# Side-chain swaps in a minibinder against a HEPN domain-containing protein

A surface that mixes aromatic and aliphatic side chains with charged groups and exposed loop backbone poses a chemical problem: a binder must cover the nonpolar parts without stranding polar groups away from water. Here that surface belongs to a HEPN domain-containing protein, and its partner is a helical minibinder of 72 residues. All structures and binding effects described here are computed, not measured.

Target sequence: MSIDPTIILIKRAELIKSIAEQHKNNSLYFLDGAKTMLNSNTPLLAVLLGYFAMEHKANQLLALNGYKVESHICTQLGLSRLLKKKELARKISEVFQERQTIGYRMFLKQSEEEQRHAKKIIEENIIPFIQEIDALIKLETMKL

Starting binder sequence: DDRPRRQAREIVRYLRRQLPRLDPRFRELADRMLRELLAIIESPDFTPERFIRAVVASAQEINEAISRSARQ

Backbone model:
């Protein structure tokens, strides 16, 4: 059996709120950075920052459900297997894969195509993913 | 919890690997900025907010340098 990812159960309610708040704040900082970088000569950095914003937003949701995760694989498995949100897991995995391939485009001179591609990923994949998770969190808060 | 510091190191490591593919005119500027980002990461004052602000400021400075070069 290969090395399994680690997902840690958060035992104390005050730790849940603290961990979730840290992830919320990190997601906001990374997303703001991504939006700022989108009009730069380094659009790959916008996608890289935007991916970390997605990861932290997903980890906020996991923390609110009592799970602490330490890696992108744990985040994907936590979404799919623990929260039964297979579509959210697919969406973040797709952006993770896109993050890996955009590096080759950054190796060329500035291009409008790379900027348009990064903008498309931010606006069509990353922001809607974050908004979907924010909506889920709002619904869970209303049930309390 | 050192995950945000690890993520920041991943960002700098990734950007450093891209440095040889950057237009040579801006490589020294970008390399200096990567060293400054590393100093923030290793600082006891490190926060994700401080690091991201420094990344954005560095990118803006590189963008300004590129823009000035294109007008010449």
């Amino acid at each position: 059996m290969s090395i399994d990812p680690t997902i840690i159960l958060i035992k104390r309610a005050e730790l849940i709120k603290s961990i979730a708040e840290q992830h919320k704040n990190n997601s906001l900082y990374f997303l703001d950075g991504a939006k700022t970088m989108l009009n730069s000569n380094t659009p790959l950095l916008a996608v890289l920052l935007g991916y970390f914003a997605m990861e932290h937003k997903a980890n906020q949701l996991l923390a609110l459900n009592g799970y602490k995760v330490e890696s992108h694989i744990c985040t994907q498995l936590g979404l799919s297997r623990l929260l039964k949100k297979k579509e959210l897991a697919r969406k973040i995995s797709e952006v993770f894969q896109e993050r890996q391939t955009i590096g080759y485009r950054m190796f060329l001179k500035q291009s409008e195509e790379e900027q348009r591609h990064a903008k498309k990923i931010i606006e069509e994949n990353i922001i809607p993913f974050i908004q979907e998770i924010d909506a889920l969190i709002k619904l869970e808060t209303m049930k309390l | 919890d050192d995950r945000p510091r690890r993520q920041a190191r991943e960002i700098v490591r990734y950007l450093r690997r891209q440095l040889p593919r950057l237009d040579p005119r801006f490589r020294e500027l970008a390399d200096r900025m990567l060293r400054e980002l590393l100093a923030i990461i290793e600082s006891p004052d490190f926060t994700p907010e401080r690091f991201i602000r420094a990344v954005v400021a560095s990118a803006q400075e590189i963008n300004e340098a590129i823009s000035r070069s294109a007008r010449q």

Each candidate is made from, and compared with, the best design so far. Swapped residues always belong to the binder.

## Helix 1 and the start of helix 3

The first candidate swaps tyrosine 14 to phenylalanine and glutamate 49 to arginine. The starting design has no reliable placement from which to read contacts. In this variant, the binder's predicted hold on the target is stronger, and both swaps are kept. Phe14 rests on target Leu48 and Arg49 on target Tyr29. Losing a hydroxyl may suit the nonpolar surface, but neither swap is tested alone.

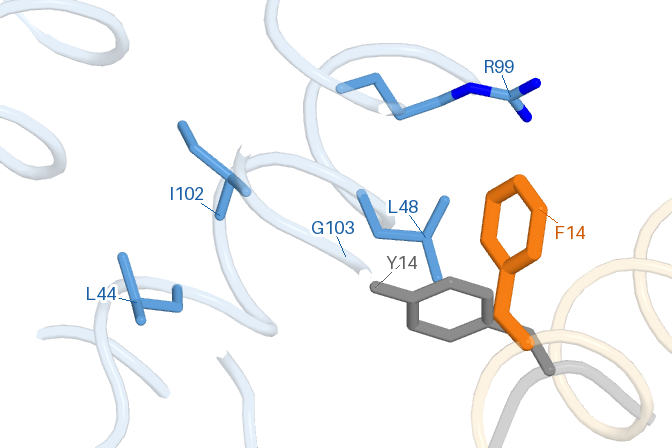
Tyrosine 14 to phenylalanine, with the old side chain gray, the new one orange, and target residues including Leu44, Leu48 and Ile102 blue. These views use one predicted model apiece and draw its polar contacts as dashes; the discussion ignores those that don't recur across predictions.

Swapping arginine 21 to isoleucine replaces a side chain that grazes target Tyr104 and Leu108. With isoleucine introduced, computed affinity falls, and arginine stays. The binder no longer docks convincingly, which such faint contacts do not explain.

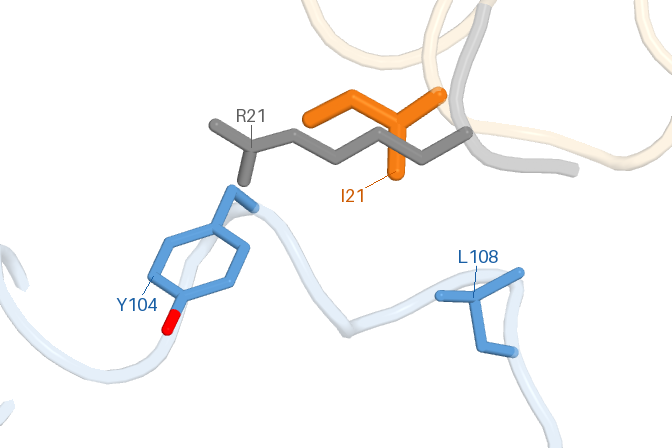
Arginine 21 to isoleucine, beside target Tyr104 and Leu108.

The next candidate swaps arginine 3 to glutamine and arginine 49 to proline. Arg3 forms a salt bridge with target Glu55 and lies against target Glu70, while Arg49 touches target Tyr29. Predicted affinity rises sharply, and both swaps carry forward. Gln3 now meets target His56, and Pro49 keeps the tyrosine contact. Proline is often tolerated in a helix's first turn, and glutamine may fit its surroundings better.

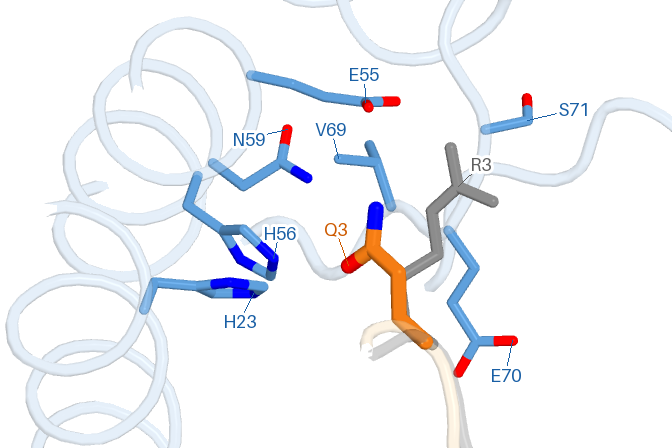
Arginine 3 to glutamine, near target Glu55, His56 and Glu70.

Swapping glutamine 3 to arginine alone alters the residue lying against target His56. This is predicted to reduce affinity greatly, so glutamine stays. Arg3 regains its salt bridge to target Glu55 and its contact with target Glu70. Because binder Pro49 is unchanged, position 3 matters in itself: the ion pair perhaps fails to repay the cost of confining a long, charged side chain.

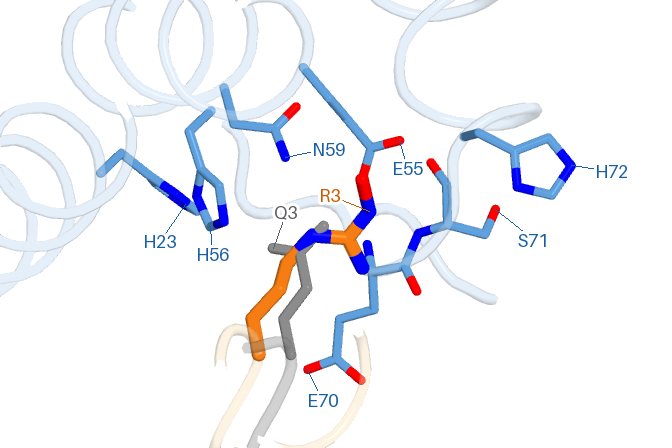
Glutamine 3 to arginine, near target Glu55, His56 and Glu70.

## Along helix 1 and its flanking loops

Glutamine 7 to threonine comes with arginine 13 to serine. Gln7 lies against target Phe52 and His56 and hydrogen-bonds to target Glu55 and His56, whereas Arg13 only brushes target Met1. Modelled binding is reduced, and the pair is dropped. Thr7 touches target Phe30 and Phe52 without those hydrogen bonds, and Ser13 makes no lasting contact. Threonine may be too short to reach the polar partners.

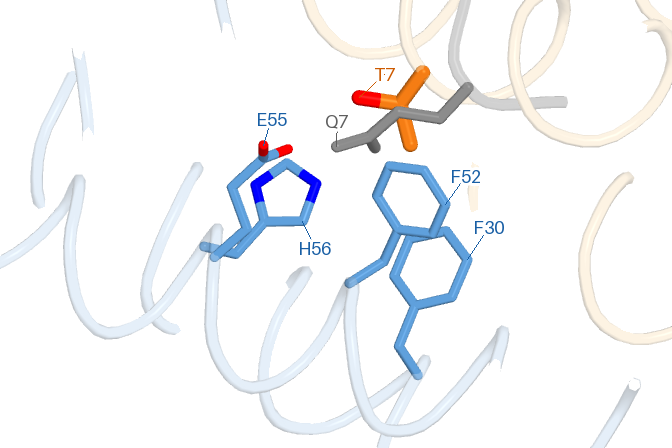
Glutamine 7 to threonine, among target Phe30, Phe52, Glu55 and His56.

In the loops, aspartate 1 to glutamate accompanies leucine 22 to phenylalanine. Asp1 sits near the like charge of target Glu70, and Leu22 rests on target Phe107. The predicted hold is weaker, and neither swap is kept. Glu1 has no stable partner, Phe22 keeps the leucine's contact, and binder Arg6 loses its salt bridge to target Glu70, possibly contributing to the decline.

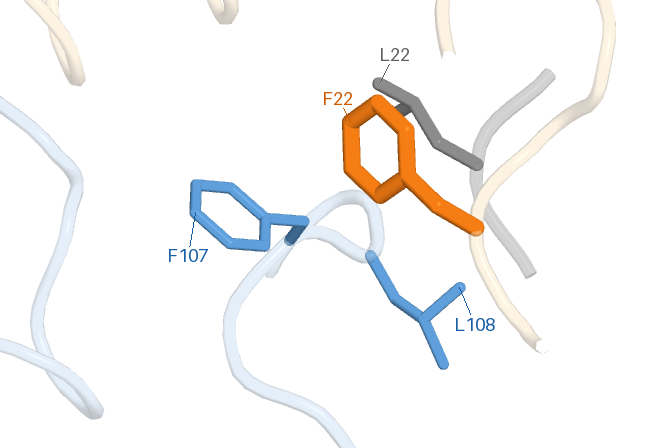
Leucine 22 to phenylalanine, beside target Phe107 and Leu108.

Another candidate swaps proline 4 to glutamine and leucine 15 to glutamate. Pro4 skims target Asn26 and His56, while Leu15 presses against target Met106 and Phe107. Computed affinity falls steeply, and the candidate is discarded. No dependable bound arrangement remains. A charge facing nonpolar side chains is a likely cause, although Gln4 may contribute.

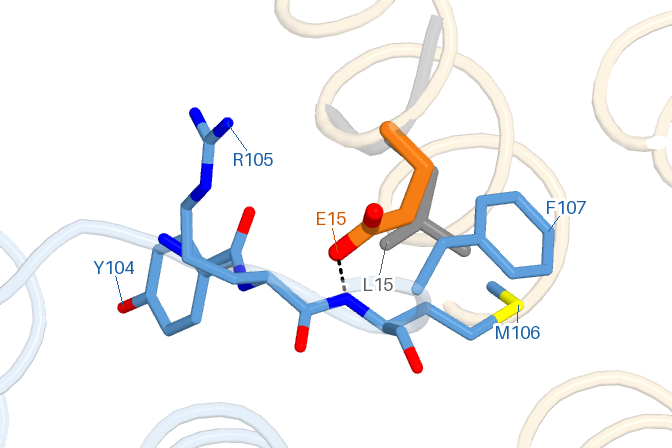
Leucine 15 to glutamate, near target Met106 and Phe107.

Swapping glutamine 7 to glutamate and arginine 13 to glutamate revisits the former's contacts with target Phe52, Glu55 and His56 and the latter's light touch on target Met1. Predicted affinity stays about level, and the best design so far stands. Glu13 has no steady partner. Glu7 keeps the packing and the hydrogen bond to target His56 and adds target Phe30, which may offset repulsion from target Glu55.

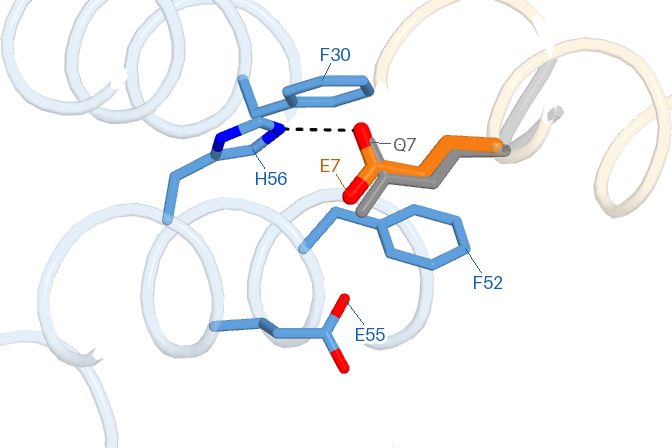
Glutamine 7 to glutamate, among target Phe30, Phe52, Glu55 and His56.

## The face formed by helices 1 and 3

Phenylalanine 14 to aspartate is paired with isoleucine 52 to phenylalanine. At this stage Phe14 only grazes target Arg99, Gln100, Gly103 and Met106, while Ile52 sits against target Tyr29 and Phe30. The pair is predicted to reduce affinity greatly and is rejected. The binder cannot be placed reliably; a buried charge at 14 or crowding at 52 could be responsible.

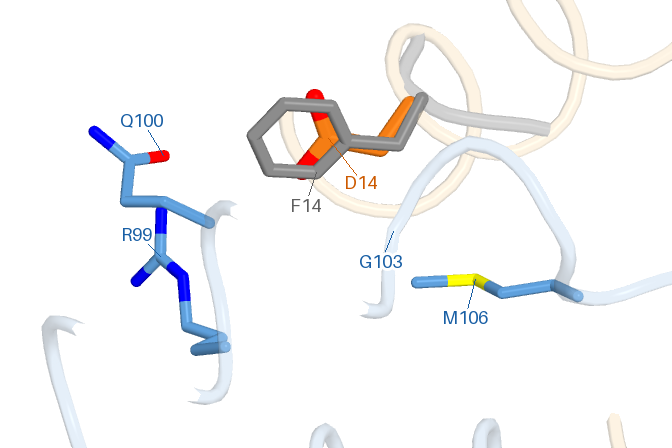
Phenylalanine 14 to aspartate, with the variant laid onto the earlier design's pose, near target Arg99, Gln100, Gly103 and Met106.

Swapping alanine 59 to valine enlarges a helix 3 residue touching target Met37 and Thr42. With valine in place, modelled binding is enhanced, and the swap is kept. Val59 has the same partners, while binder Glu10, Ile11 and Phe14 gain contacts with target Phe52, Leu49 and Leu44, respectively. Although some contacts with target Tyr104 and Phe107 are lost, the added bulk may seat both helices more snugly.

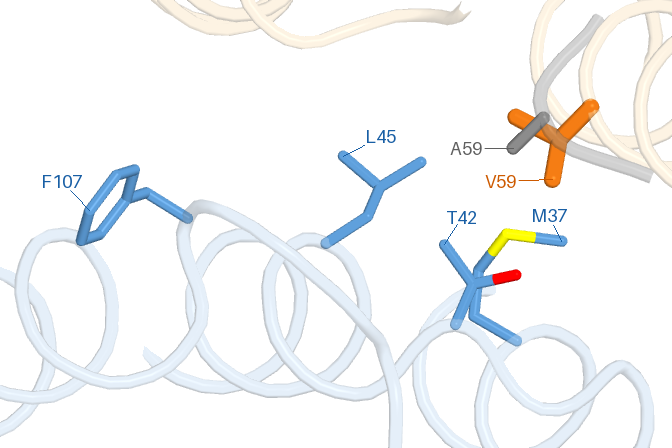
Alanine 59 to valine, among target Met37, Thr42, Leu45 and Phe107.

The next candidate swaps proline 48 to leucine and asparagine 63 to lysine. Pro48 scarcely reaches target Asn26 and Tyr29, and Asn63 hydrogen-bonds to the backbone of target Ser40. The predicted hold is stronger, and both swaps carry forward. Binder Leu48 covers target Asn26, Tyr29 and Phe30. Lys63 hydrogen-bonds to target Thr42 and the backbone of target Ser40 and Asn41. Longer reach at either position could account for the gain.

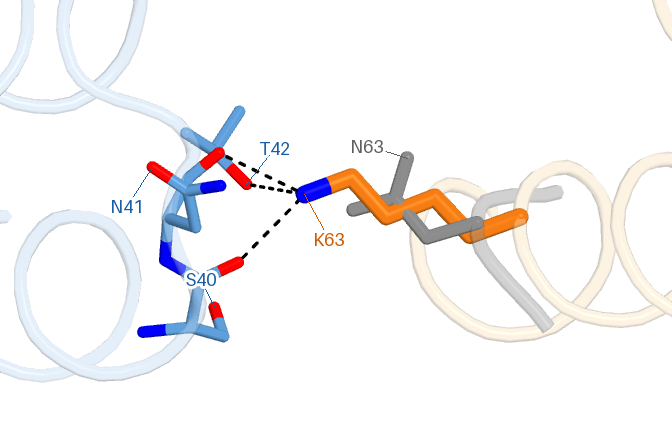
Asparagine 63 to lysine, beside target Ser40, Asn41 and Thr42.

Phenylalanine 14 to tryptophan comes with isoleucine 52 to glutamate. Phe14 now nestles among target Leu44, Leu45, Leu48, Ile102, Gly103 and Phe107, and Ile52 still meets target Tyr29 and Phe30. Computed affinity falls sharply, and both swaps are dropped. No credible complex emerges. Tryptophan may overfill the pocket, and glutamate probably sheds water at a cost beside the aromatic rings.

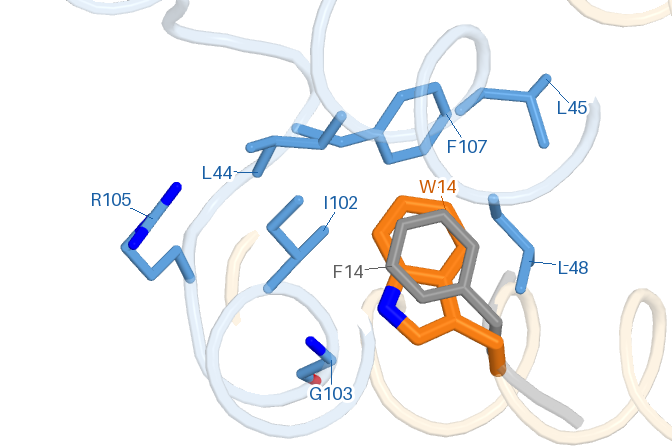
Phenylalanine 14 to tryptophan, with the variant laid onto the earlier design's pose, among target Leu44, Leu45, Leu48, Ile102 and Phe107.

Aspartate 1 to asparagine and isoleucine 52 to valine alter, respectively, a faint contact with target Glu70 and the packing against target Tyr29 and Phe30. Predicted affinity stays roughly level, and the swaps are not adopted. Asn1 hydrogen-bonds to target Glu70, while Val52 keeps only target Phe30. A small gain and a small loss may cancel.

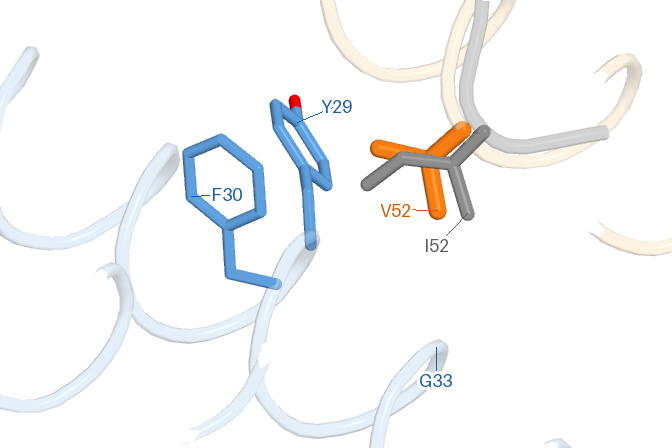
Isoleucine 52 to valine, beside target Tyr29, Phe30 and Gly33.

## The target's loops and the surface beneath helix 3

Arginine 21 to glutamate accompanies leucine 48 to methionine. Arg21 hydrogen-bonds to the backbone of target Tyr104 and Arg105 and touches target Met106; binder Leu48 covers target Asn26, Tyr29 and Phe30. The pair is predicted to reduce affinity greatly and is set aside. Glu21 merely rests on target Arg105, and Met48 loses target Tyr29. Glutamate cannot donate arginine's hydrogen bonds, which may explain part of the loss.

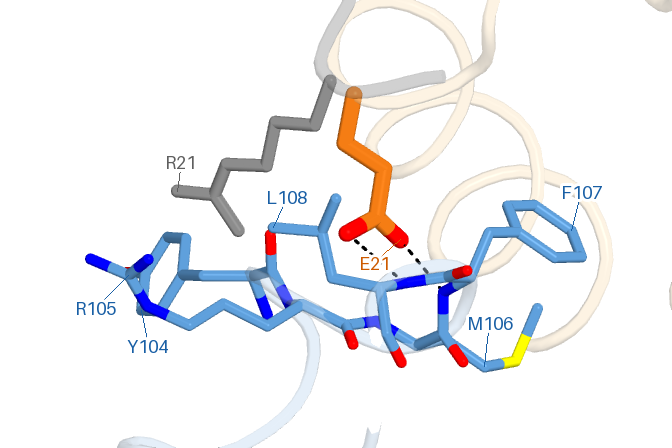
Arginine 21 to glutamate, along target Tyr104 through Leu108.

Another candidate swaps arginine 6 to histidine and leucine 48 to tyrosine. Arg6 engages both the carboxylate and the backbone of target Glu70, and binder Leu48 lies on target Asn26, Tyr29 and Phe30. Modelled binding is much reduced, and neither swap is kept. The binder's placement becomes uncertain. Histidine, shorter and mostly neutral, probably cannot replace the salt bridge, and tyrosine may crowd the neighboring rings.

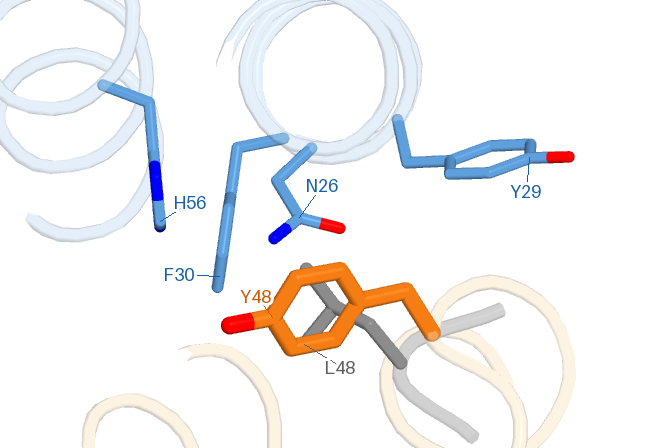
Leucine 48 to tyrosine, near target Asn26, Tyr29, Phe30 and His56.

Glutamine 18 to asparagine is paired with valine 56 to glycine. Gln18 lies against target Phe107 and hydrogen-bonds to the backbone of target Arg105 and Phe107; Val56 rests on target Thr36 and Met37. The predicted hold is far weaker, and the pair is dropped. Asn18 shifts to target Gly103 and Tyr104, bonding to the latter's backbone, while Gly56 only skims target Met37 and Leu45. Shorter reach, lost packing and a more flexible helix are all plausible causes.

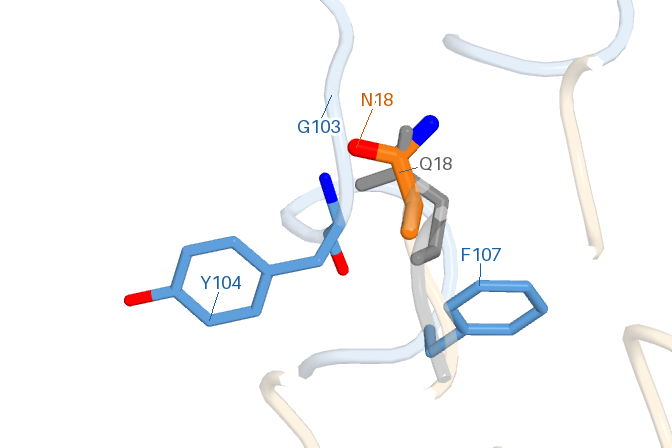
Glutamine 18 to asparagine, with the old binder laid onto the new pose, near target Gly103, Tyr104 and Phe107.

## The whole interface

The best design overall carries Gln3, Phe14, Leu48, Pro49, Val59 and Lys63. It is predicted to bind far better than the start, with a confidently modelled interface.

Final binder sequence: DDQPRRQAREIVRFLRRQLPRLDPRFRELADRMLRELLAIIESPDFTLPRFIRAVVASVQEIKEAISRSARQ

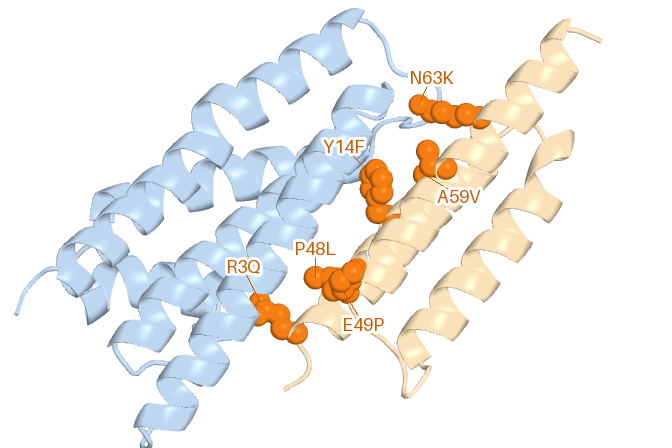
The final complex, with the target pale blue, the binder pale orange, and side chains that differ from the start as orange spheres.

The predictions favor a nonpolar center of closely fitted side chains. On binder helix 1, Phe14 occupies the target's leucine-rich pocket, flanked by Ile11 and Leu15. On helix 3, Leu48, Pro49 and Ile52 cover the patch formed by target Tyr29 and Phe30, while binder Val56 and Val59 add compact bulk.

Around that center, they favor long polar side chains on the binder: neutral Gln3 and Gln7 near target His56, Arg6 opposite target Glu70, and Gln18, Arg21 and Lys63 hydrogen-bonding to target loop backbone. Only the preferences at positions 3, 21 and 59 rest on single swaps. With that caution, the predictions argue against arginine at binder position 3, isoleucine at 21, acids at 14, 15, 21 or 52, larger aromatics at 14, 48 or 52, and shortened side chains at 6, 7, 18 or 56.